# Learning an interface on a Pandoraea cupin domain protein, one substitution at a time

The target is a cupin domain-containing protein from Pandoraea, and the binder is a small designed protein of 80 residues.

Target sequence: MTAPALITFAPAQAGEAIFDHPAQARRLEGNPQRVTRPFYTDALGEFDCGEWTCEPGAWRIAFGPHRQEYFSVIEGRIRISDLDGNASEFGPGDACVIPAGFEGVFEVVEPVRKHFVMFERKAQS

Starting binder: MKSEIFDQIFTVLSVKKKKDQDGDEIILASFKGKDLETGEEEKFNAVMHLGGKNPEVTLSNGDESATLSLAEFKELIKNR

The predicted pose of the binder on its target:
């Protein structure tokens, strides 16, 4: 048996940056560039964490029944609203869980950097 | 990133069908290309959203990115 090593969020341990944008059908404001720097993904792809940056903009999100995210904001400001229009804002030092099944709007108010953990349960074999 | 490097030797490093952070289906591909003028090798990624009539590709080398139509991306990698 091999004991796993710790994975720190030191810049040298990041995987290659992945640049993307929200799909066109989701966009509500702008076409913000998102950059994901992965630090760790488990063997089944259920637990995925890293660092993320995003330009100002807004898009719709709808998490499925098995997908949820924890994040903490390092820089910038995020605003998340649900379908009823209730909104919360998150700035440096704030954290949030977007639970499974959540639907709403994700808005980047000020250019943001966050640490995140995305968890999505996969079917067991 | 120079979108006009047309006579590169491209090596596919990986191609994965997956979902982006919003749950939309994408193709995430990694390539290695050789710069025509310098002979230097460069690794880049392409994120392609599946579906839609005019899908977009975000191409990056880890430092910079550009968004292309799928047609523009195909032309870029075709080795004219």
């Amino acid at each position: 048996m091999t004991a796993p090593a710790l994975i720190t969020f030191a810049p040298a341990q990041a995987g290659e940056a992945i640049f993307d944008h929200p799909a066109q059908a989701r966009r509500l404001e702008g076409n913000p560039q998102r950059v994901t720097r992965p630090f760790y993904t488990d063997a089944l792809g259920e637990f995925d964490c890293g660092e993320w940056t995003c330009e100002p903009g807004a898009w719709r999100i709808a998490f499925g029944p098995h997908r949820q995210e924890y994040f903490s904001v390092i820089e910038g400001r995020i605003r998340i609203s649900d379908l009823d229009g209730n909104a919360s804002e998150f700035g440096p030092g704030d954290a949030c869980v977007i639970p499974a099944g959540f639907e709403g709007v994700f808005e980047v108010v000020e250019p943001v950097r966050k640490h995140f953990v995305m968890f999505e349960r996969k079917a067991q074999s | 990133m120079k979108s006009e490097i047309f006579d590169q030797i491209f090596t596919v490093l990986s191609v994965k069908k997956k979902k982006d952070q919003d749950g939309d289906e994408i193709i995430l591909a990694s390539f290695k290309g050789k710069d025509l003028e310098t002979g230097e090798e460069e690794k880049f990624n392409a994120v392609m959203h599946l579906g839609g009539k005019n899908p977009e590709v975000t191409l990056s080398n880890g430092d910079e990115s550009a968004t292309l139509s799928l047609a523009e991306f195909k032309e870029l990698i075709k080795n004219r």

The complexes and the effects on binding described here are all computed: they are a structure prediction model's reasonable guesses, and nothing has been measured.

## The loop before strand 5 and the end of strand 1

What happens when E64, in the binder's loop before strand 5, becomes arginine (E64R)? The substitution is predicted to be neutral, and the starting design remains the current lead. E64 only grazes the target's F19, and R64 has no lasting contact at all. Reversing a charge probably matters little where the side chain hardly meets the target.

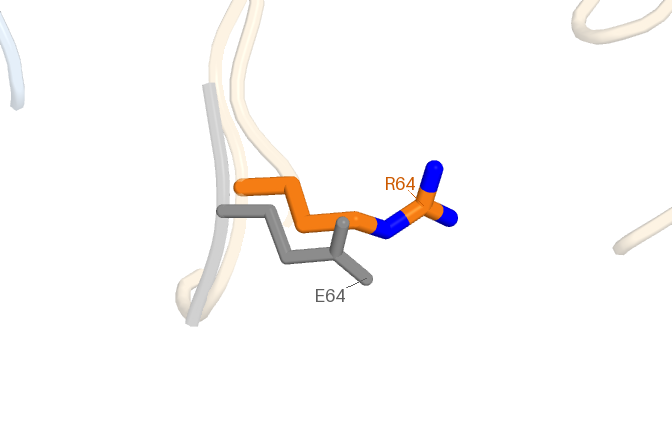
Close-up of E64R, with the old side chain gray and the new one orange; no target residue (blue) is close enough to be drawn. Each close-up shows one of several predicted models, with close polar atoms joined by dashes; the discussion ignores those that don't recur across predictions.

D20 lies near the end of the binder's strand 1. What does D20N, which removes its charge, do? Computed binding stays level, and the lead is unchanged. The binder's D20 forms a salt bridge with the target's R34 but also sits near the target's own D20, a like charge. N20 gives up both and keeps its backbone H-bond to R67. Losing an attraction and a repulsion together may roughly cancel out.

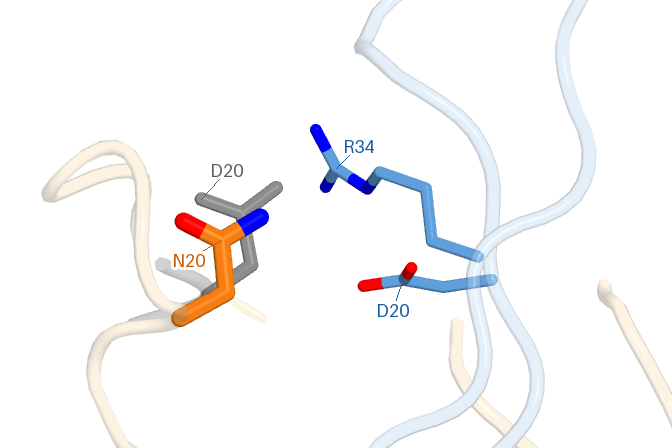
Close-up of D20N, with the target's D20 and R34.

Suppose E64R returns together with S65D, at the start of strand 5. Does the pair change anything? Predicted affinity holds steady, so the lead stays. R64 again finds no stable partner, while D65 keeps what S65 had: contact with the target's F19 and an H-bond to Q33. Both side chains are small and polar, which may be why they are interchangeable here.

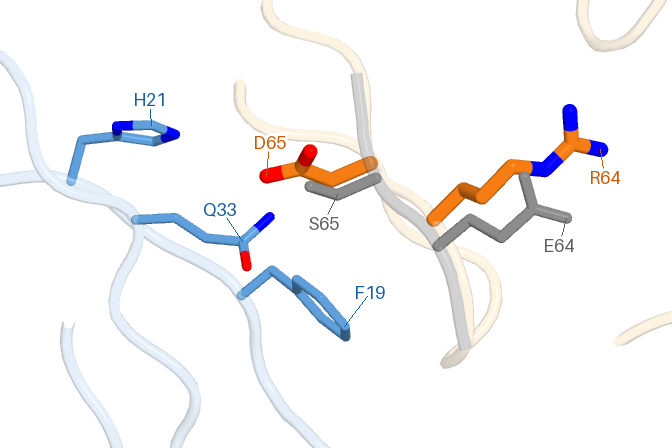
Close-up of S65D and E64R, with the target's F19, H21 and Q33.

## The loop after strand 1

D22 sits in the loop after strand 1, and E56 in strand 4. What if they become tyrosine and arginine (D22Y, E56R)? This mutant is far inferior by the score and is dropped. In the lead, D22 forms a salt bridge with the target's R34 and an H-bond to W59, while E56 forms a salt bridge with R27. With both changed, the model no longer places the binder reliably. Each substitution removes a negative charge that faces an arginine, and the pair cannot show which one matters more.

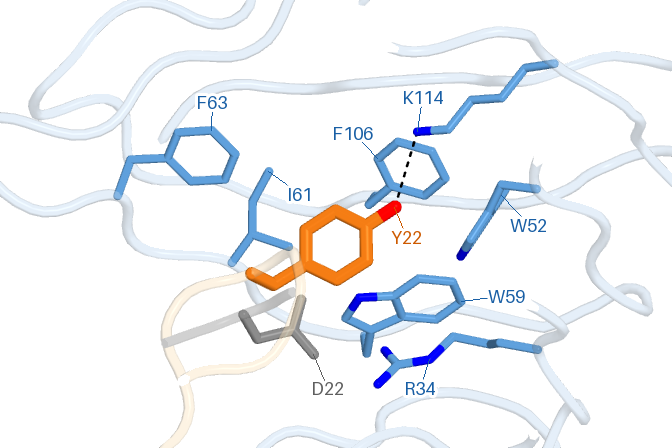
Close-up of D22Y, with the target's R34, W52, W59, I61, F63, F106 and K114.

Next door, Q21 is uncharged. Does a positive charge help there (Q21K)? It is predicted to be neutral, and the lead stands. Q21 makes H-bonds to the target's R34 and W52. K21 loses these, still rests against W52, and gains a salt bridge with E69, but it also comes near K114, another positive charge. The new attraction may be offset by that repulsion and the lost H-bonds.

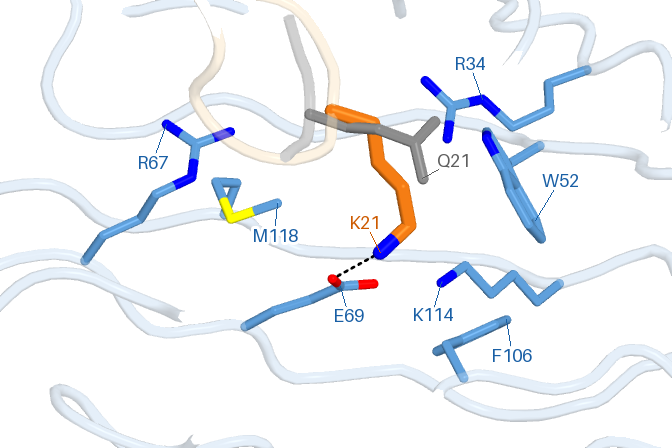
Close-up of Q21K, with the target's R34, W52, R67, E69, F106, K114 and M118.

What if Q21 becomes histidine instead, while K43 in strand 3 becomes arginine (Q21H, K43R)? Here there is a predicted gain, and this mutant becomes the current lead. H21 lies against the target's W52, E69, K114, F116 and M118, with H-bonds to E69 and K114. R43 keeps the salt bridge with E16 that K43 had. An aromatic ring that is also polar plausibly suits this mixed pocket, although the pair does not prove that histidine alone earns the gain.

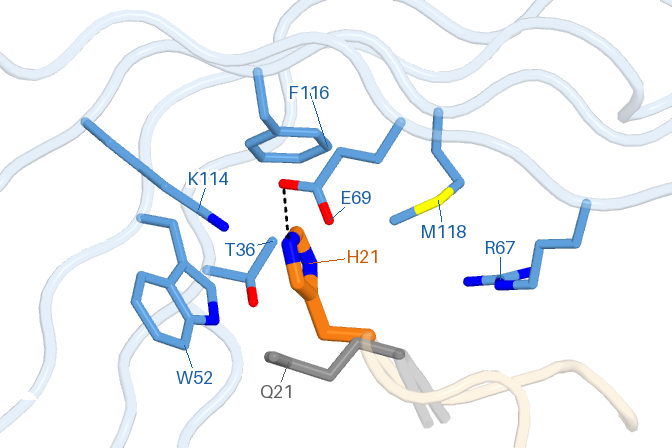
Close-up of Q21H, with the target's T36, W52, R67, E69, K114, F116 and M118.

Can D22 be replaced by proline (D22P)? Computed binding falls a long way, and the lead is kept. The salt bridge with the target's R34 and the H-bond to W59 disappear, P22 makes no lasting contact, and the whole binder is placed differently. Proline has neither the charge nor the polar side chain that aspartate uses here, and its rigidity may also disturb the loop.

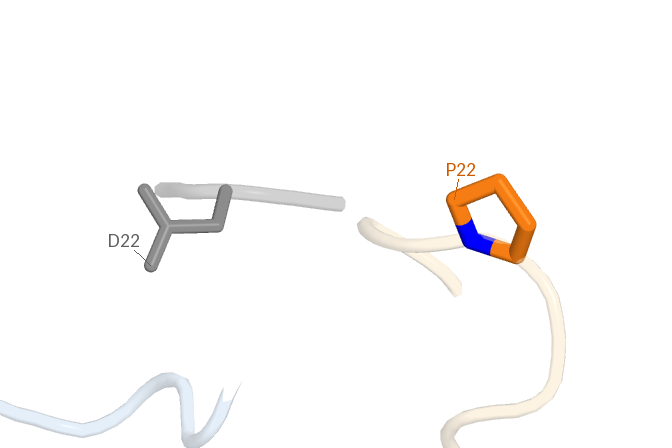
Close-up of D22P, with the old binder laid onto the new pose; no target residue is close enough to be drawn.

Now H21 becomes glutamate, and G62, in the loop between strands 4 and 5, becomes isoleucine (H21E, G62I). How does the pair fare? There is a predicted loss, so the lead stays. E21 gains a salt bridge with the target's R34 but sits near the like-charged D20 and gives up its contacts with E69, K114, F116 and M118. I62 lies more firmly against F19, yet that does not rescue the mutant. Negative charge at 21 may be poorly placed, though the two effects are not separated.

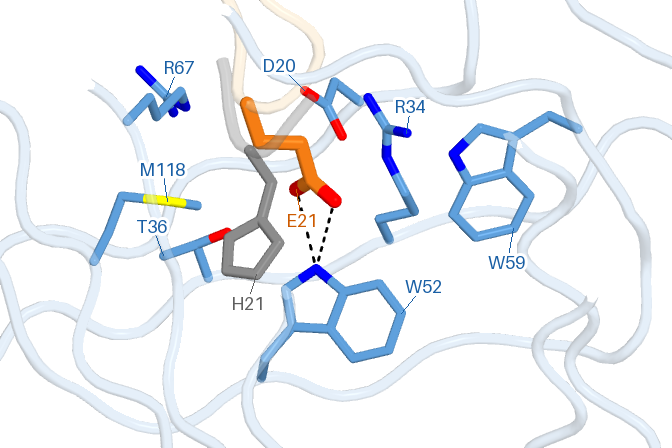
Close-up of H21E, with the target's D20, R34, T36, W52, W59, R67 and M118.

## Strand edges and the loop between strands 4 and 5

K18 is in strand 1 and D24 in strand 2. What follows from K18F with D24N? The pair is predicted to be neutral, and the lead does not change. F18 only skims the target's I18, just as K18 does. N24 replaces a salt bridge with R26 by an H-bond to the same residue. Keeping a polar partner for R26 may be enough at this position.

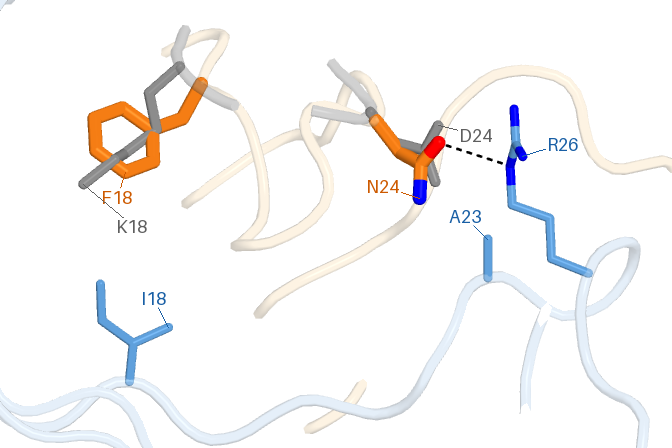
Close-up of D24N and K18F, with the target's I18, A23 and R26.

What does a charged side chain do at 62 (G62E)? Predicted affinity is essentially unchanged, and the lead holds. G62 has slight contact with the target's F19; E62 has slight contact with F19 and E16. A charged group has little to gain from an aromatic ring, and E16 carries the same charge, so the lack of benefit is unsurprising.

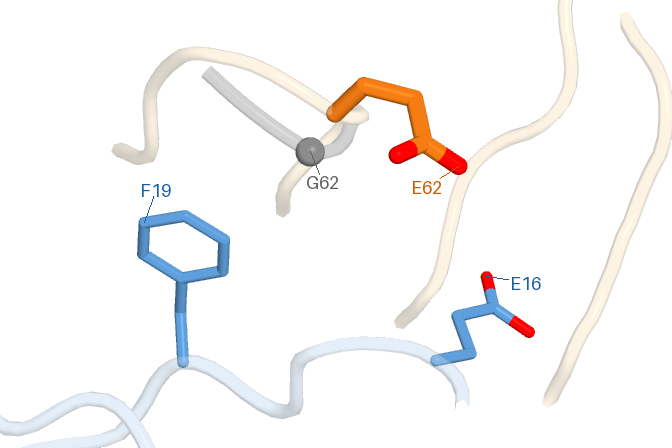
Close-up of G62E, with the target's E16 and F19.

Glutamate keeps the charge of D22 but is longer. Is D22E tolerated when H49, in strand 3, also becomes asparagine (H49N)? The mutant is inferior by the score, and the lead remains. E22 retains the salt bridge with the target's R34 and the H-bond to W59, and even reaches I61. N49, however, has only faint contact with A23, where H49 rests snugly. The smaller side chain at 49 may contribute to the loss, but the extra length at 22 could too.

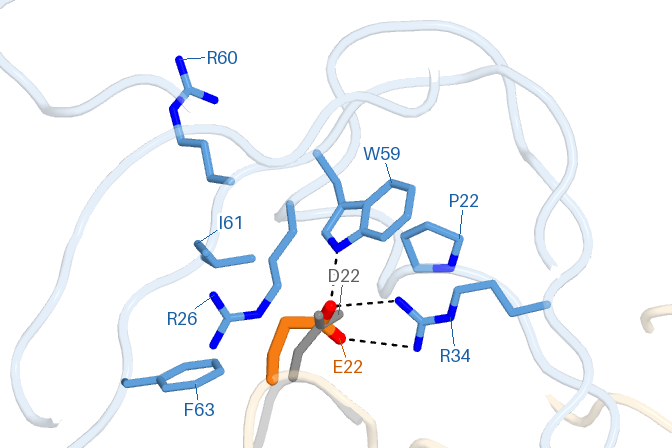
Close-up of D22E, with the target's P22, R26, R34, W59, R60, I61 and F63.

## Position 21 and its neighbours

Tyrosine is also aromatic and polar. Can it stand in for H21 (H21Y)? Computed binding goes down, and the lead is retained. Y21 turns toward the target's T36 and D48, making an H-bond to D48. It still touches F116 and M118, but it loses W52, the H-bonds to E69 and K114, and the backbone H-bond to R67. The larger side chain probably does not fit the place histidine occupies.

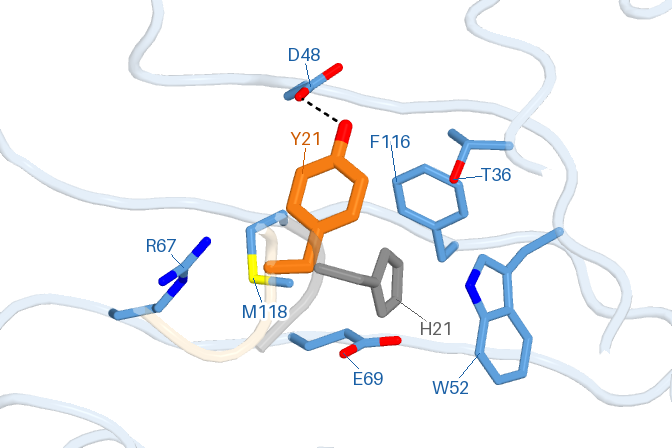
Close-up of H21Y, with the target's T36, D48, W52, R67, E69, F116 and M118.

D20 tolerated asparagine earlier. Does it tolerate proline (D20P)? This substitution is predicted to be strongly deleterious, and the lead stays. P20 loses the salt bridge with the target's R34, but so did N20, at no predicted cost. The backbone H-bond to R67 survives at position 20, while H21 loses its own. Proline's rigidity, rather than the missing charge, is the likelier culprit.

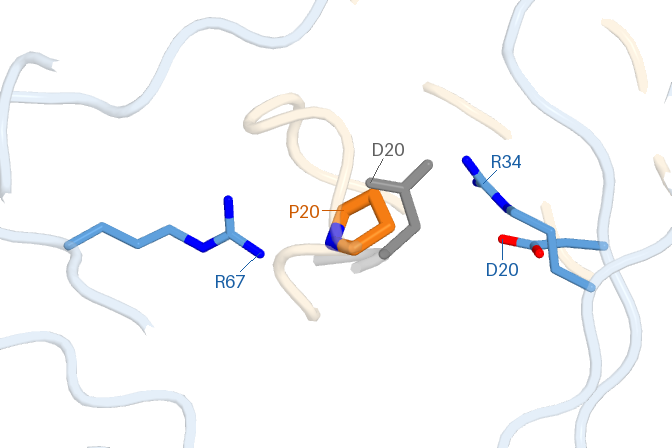
Close-up of D20P, with the target's D20, R34 and R67.

What if H21 keeps an aromatic ring but loses its polarity, alongside a charge at 62 (H21F, G62E)? Predicted affinity decreases, and the lead is unchanged. F21 still lies against the target's W52, E69, K114 and M118, but its H-bonds to E69 and K114 are gone. Since G62E alone was neutral, the loss probably comes mostly from position 21, where a ring without polar groups seems insufficient.

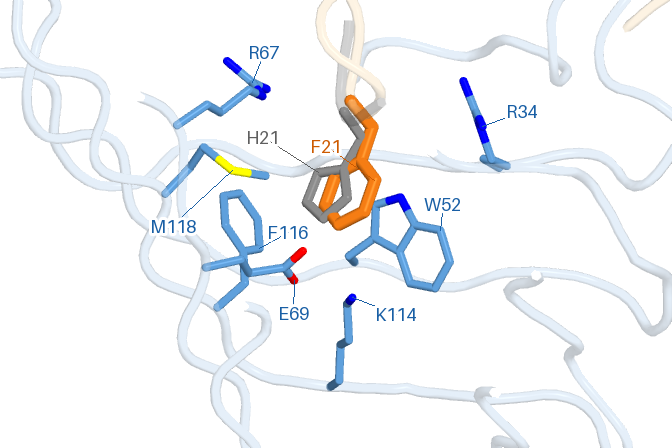
Close-up of H21F, with the target's R34, W52, R67, E69, K114, F116 and M118.

Could threonine serve at 20 while L28, in strand 2, becomes lysine (D20T, L28K)? The mutant is much worse by the score and is set aside. The model loses any dependable placement, so there are no new contacts to read. In the lead, D20 pairs with the target's R34 and L28 rests against I18. Putting a charge against a greasy isoleucine is a plausible fault, but D20T may share the blame.

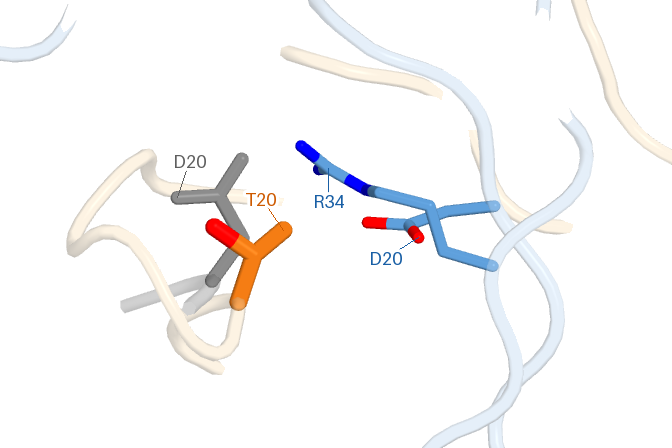
Close-up of D20T, with the target's D20 and R34.

What happens when K19, in strand 1, and D22 both become asparagine (K19N, D22N)? There is a large predicted loss, and the lead survives. K19 forms a salt bridge with the target's E120, and D22 one with R34. Both charges vanish, and the binder is no longer placed with confidence. Losing two charge pairs at once may be too much, though the separate costs are unknown.

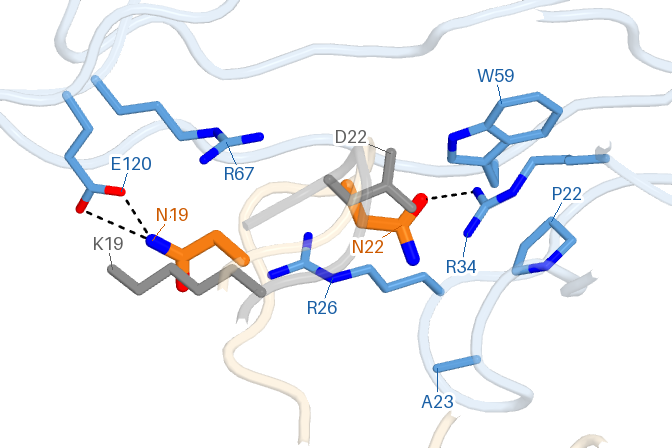
Close-up of D22N and K19N, with the target's P22, A23, R26, R34, W59, R67 and E120.

## Strands 1 and 2, and position 62 again

Q8 is in strand 1 and has no lasting contact with the target. Does Q8V matter? It is predicted to be beneficial, and the mutant becomes the current lead. V8 does not meet the target either. T58 and T67 gain contacts with the target's H21, but T67 gained the same H-bond in the neutral G62E mutant. The contacts therefore do not explain this result; an effect within the binder itself is possible.

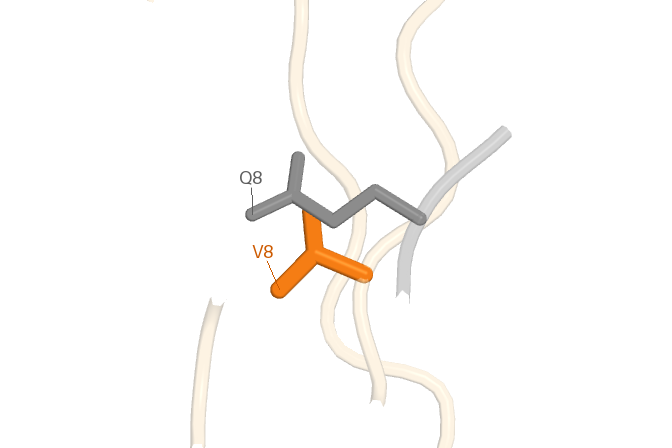
Close-up of Q8V; no target residue is close enough to be drawn.

S30 is in strand 2. What does a large aromatic side chain do there, with a small one at 62 (S30F, G62A)? Computed binding rises by a large margin, and this mutant takes over as the lead. S30 has only marginal contact with the target's E16, whereas F30 covers E16 and I18. A62 sits against F19, which N45 now also touches. Some contacts go, including E56's salt bridge with R27. Added nonpolar surface near I18 and F19 is a reasonable explanation, but the two substitutions are not tested apart.

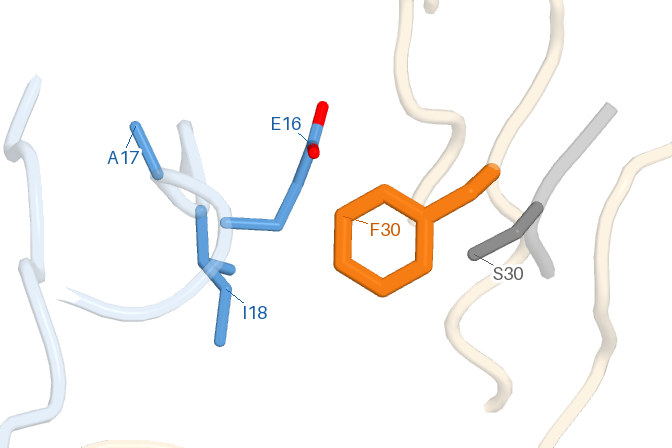
Close-up of S30F, with the target's E16, A17 and I18.

## The finished complex

The last mutant is the best overall, with a large predicted gain over the starting design. It carries Q8V, Q21H, S30F, K43R and G62A.

Final binder: MKSEIFDVIFTVLSVKKKKDHDGDEIILAFFKGKDLETGEEERFNAVMHLGGKNPEVTLSNADESATLSLAEFKELIKNR

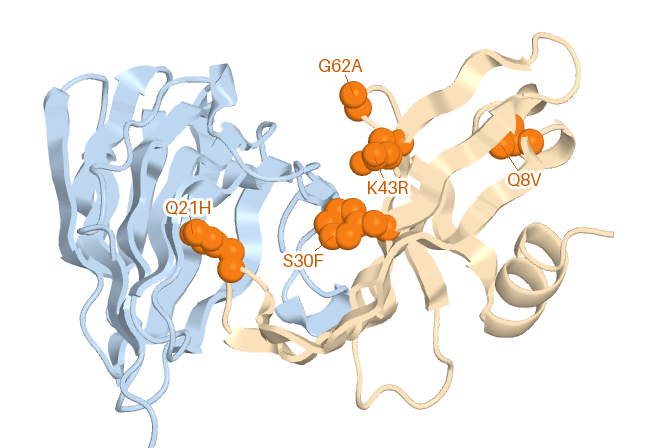
The whole final complex, with the target pale blue, the binder pale orange, and the side chains that differ from the start shown as orange spheres.

## What this target wants from a binder

The predictions favor a charged and polar centre beside a nonpolar edge. At the centre, D22 pairs with the target's R34 and W59. Every replacement tried there did worse, and proline did so on its own, so aspartate is the safe choice. At 20, aspartate and asparagine look equivalent, but proline is strongly disfavored.

Position 21 favors histidine, which is both aromatic and polar, among the target's W52, E69, K114, F116 and M118. Tyrosine alone scored worse, as did phenylalanine and glutamate in paired mutants. Histidine's advantage over glutamine rests on a pair that included K43R.

Around this centre, matching charges is sensible: K19 with the target's E120, D24 with R26, R43 with E16. At 24, an H-bond seems to suffice. The case for K19 is weaker, since it was changed only along with D22.

At the edge, L28 and F30 offer nonpolar surface to the target's I18, and A62 meets F19. F30 and A62 arrived together, so their shares are unknown. A charge at 62 brought nothing, and a lysine at 28 is a risk not tested alone. Position 64 hardly matters, and the benefit of V8 is a reminder that the contacts do not account for everything.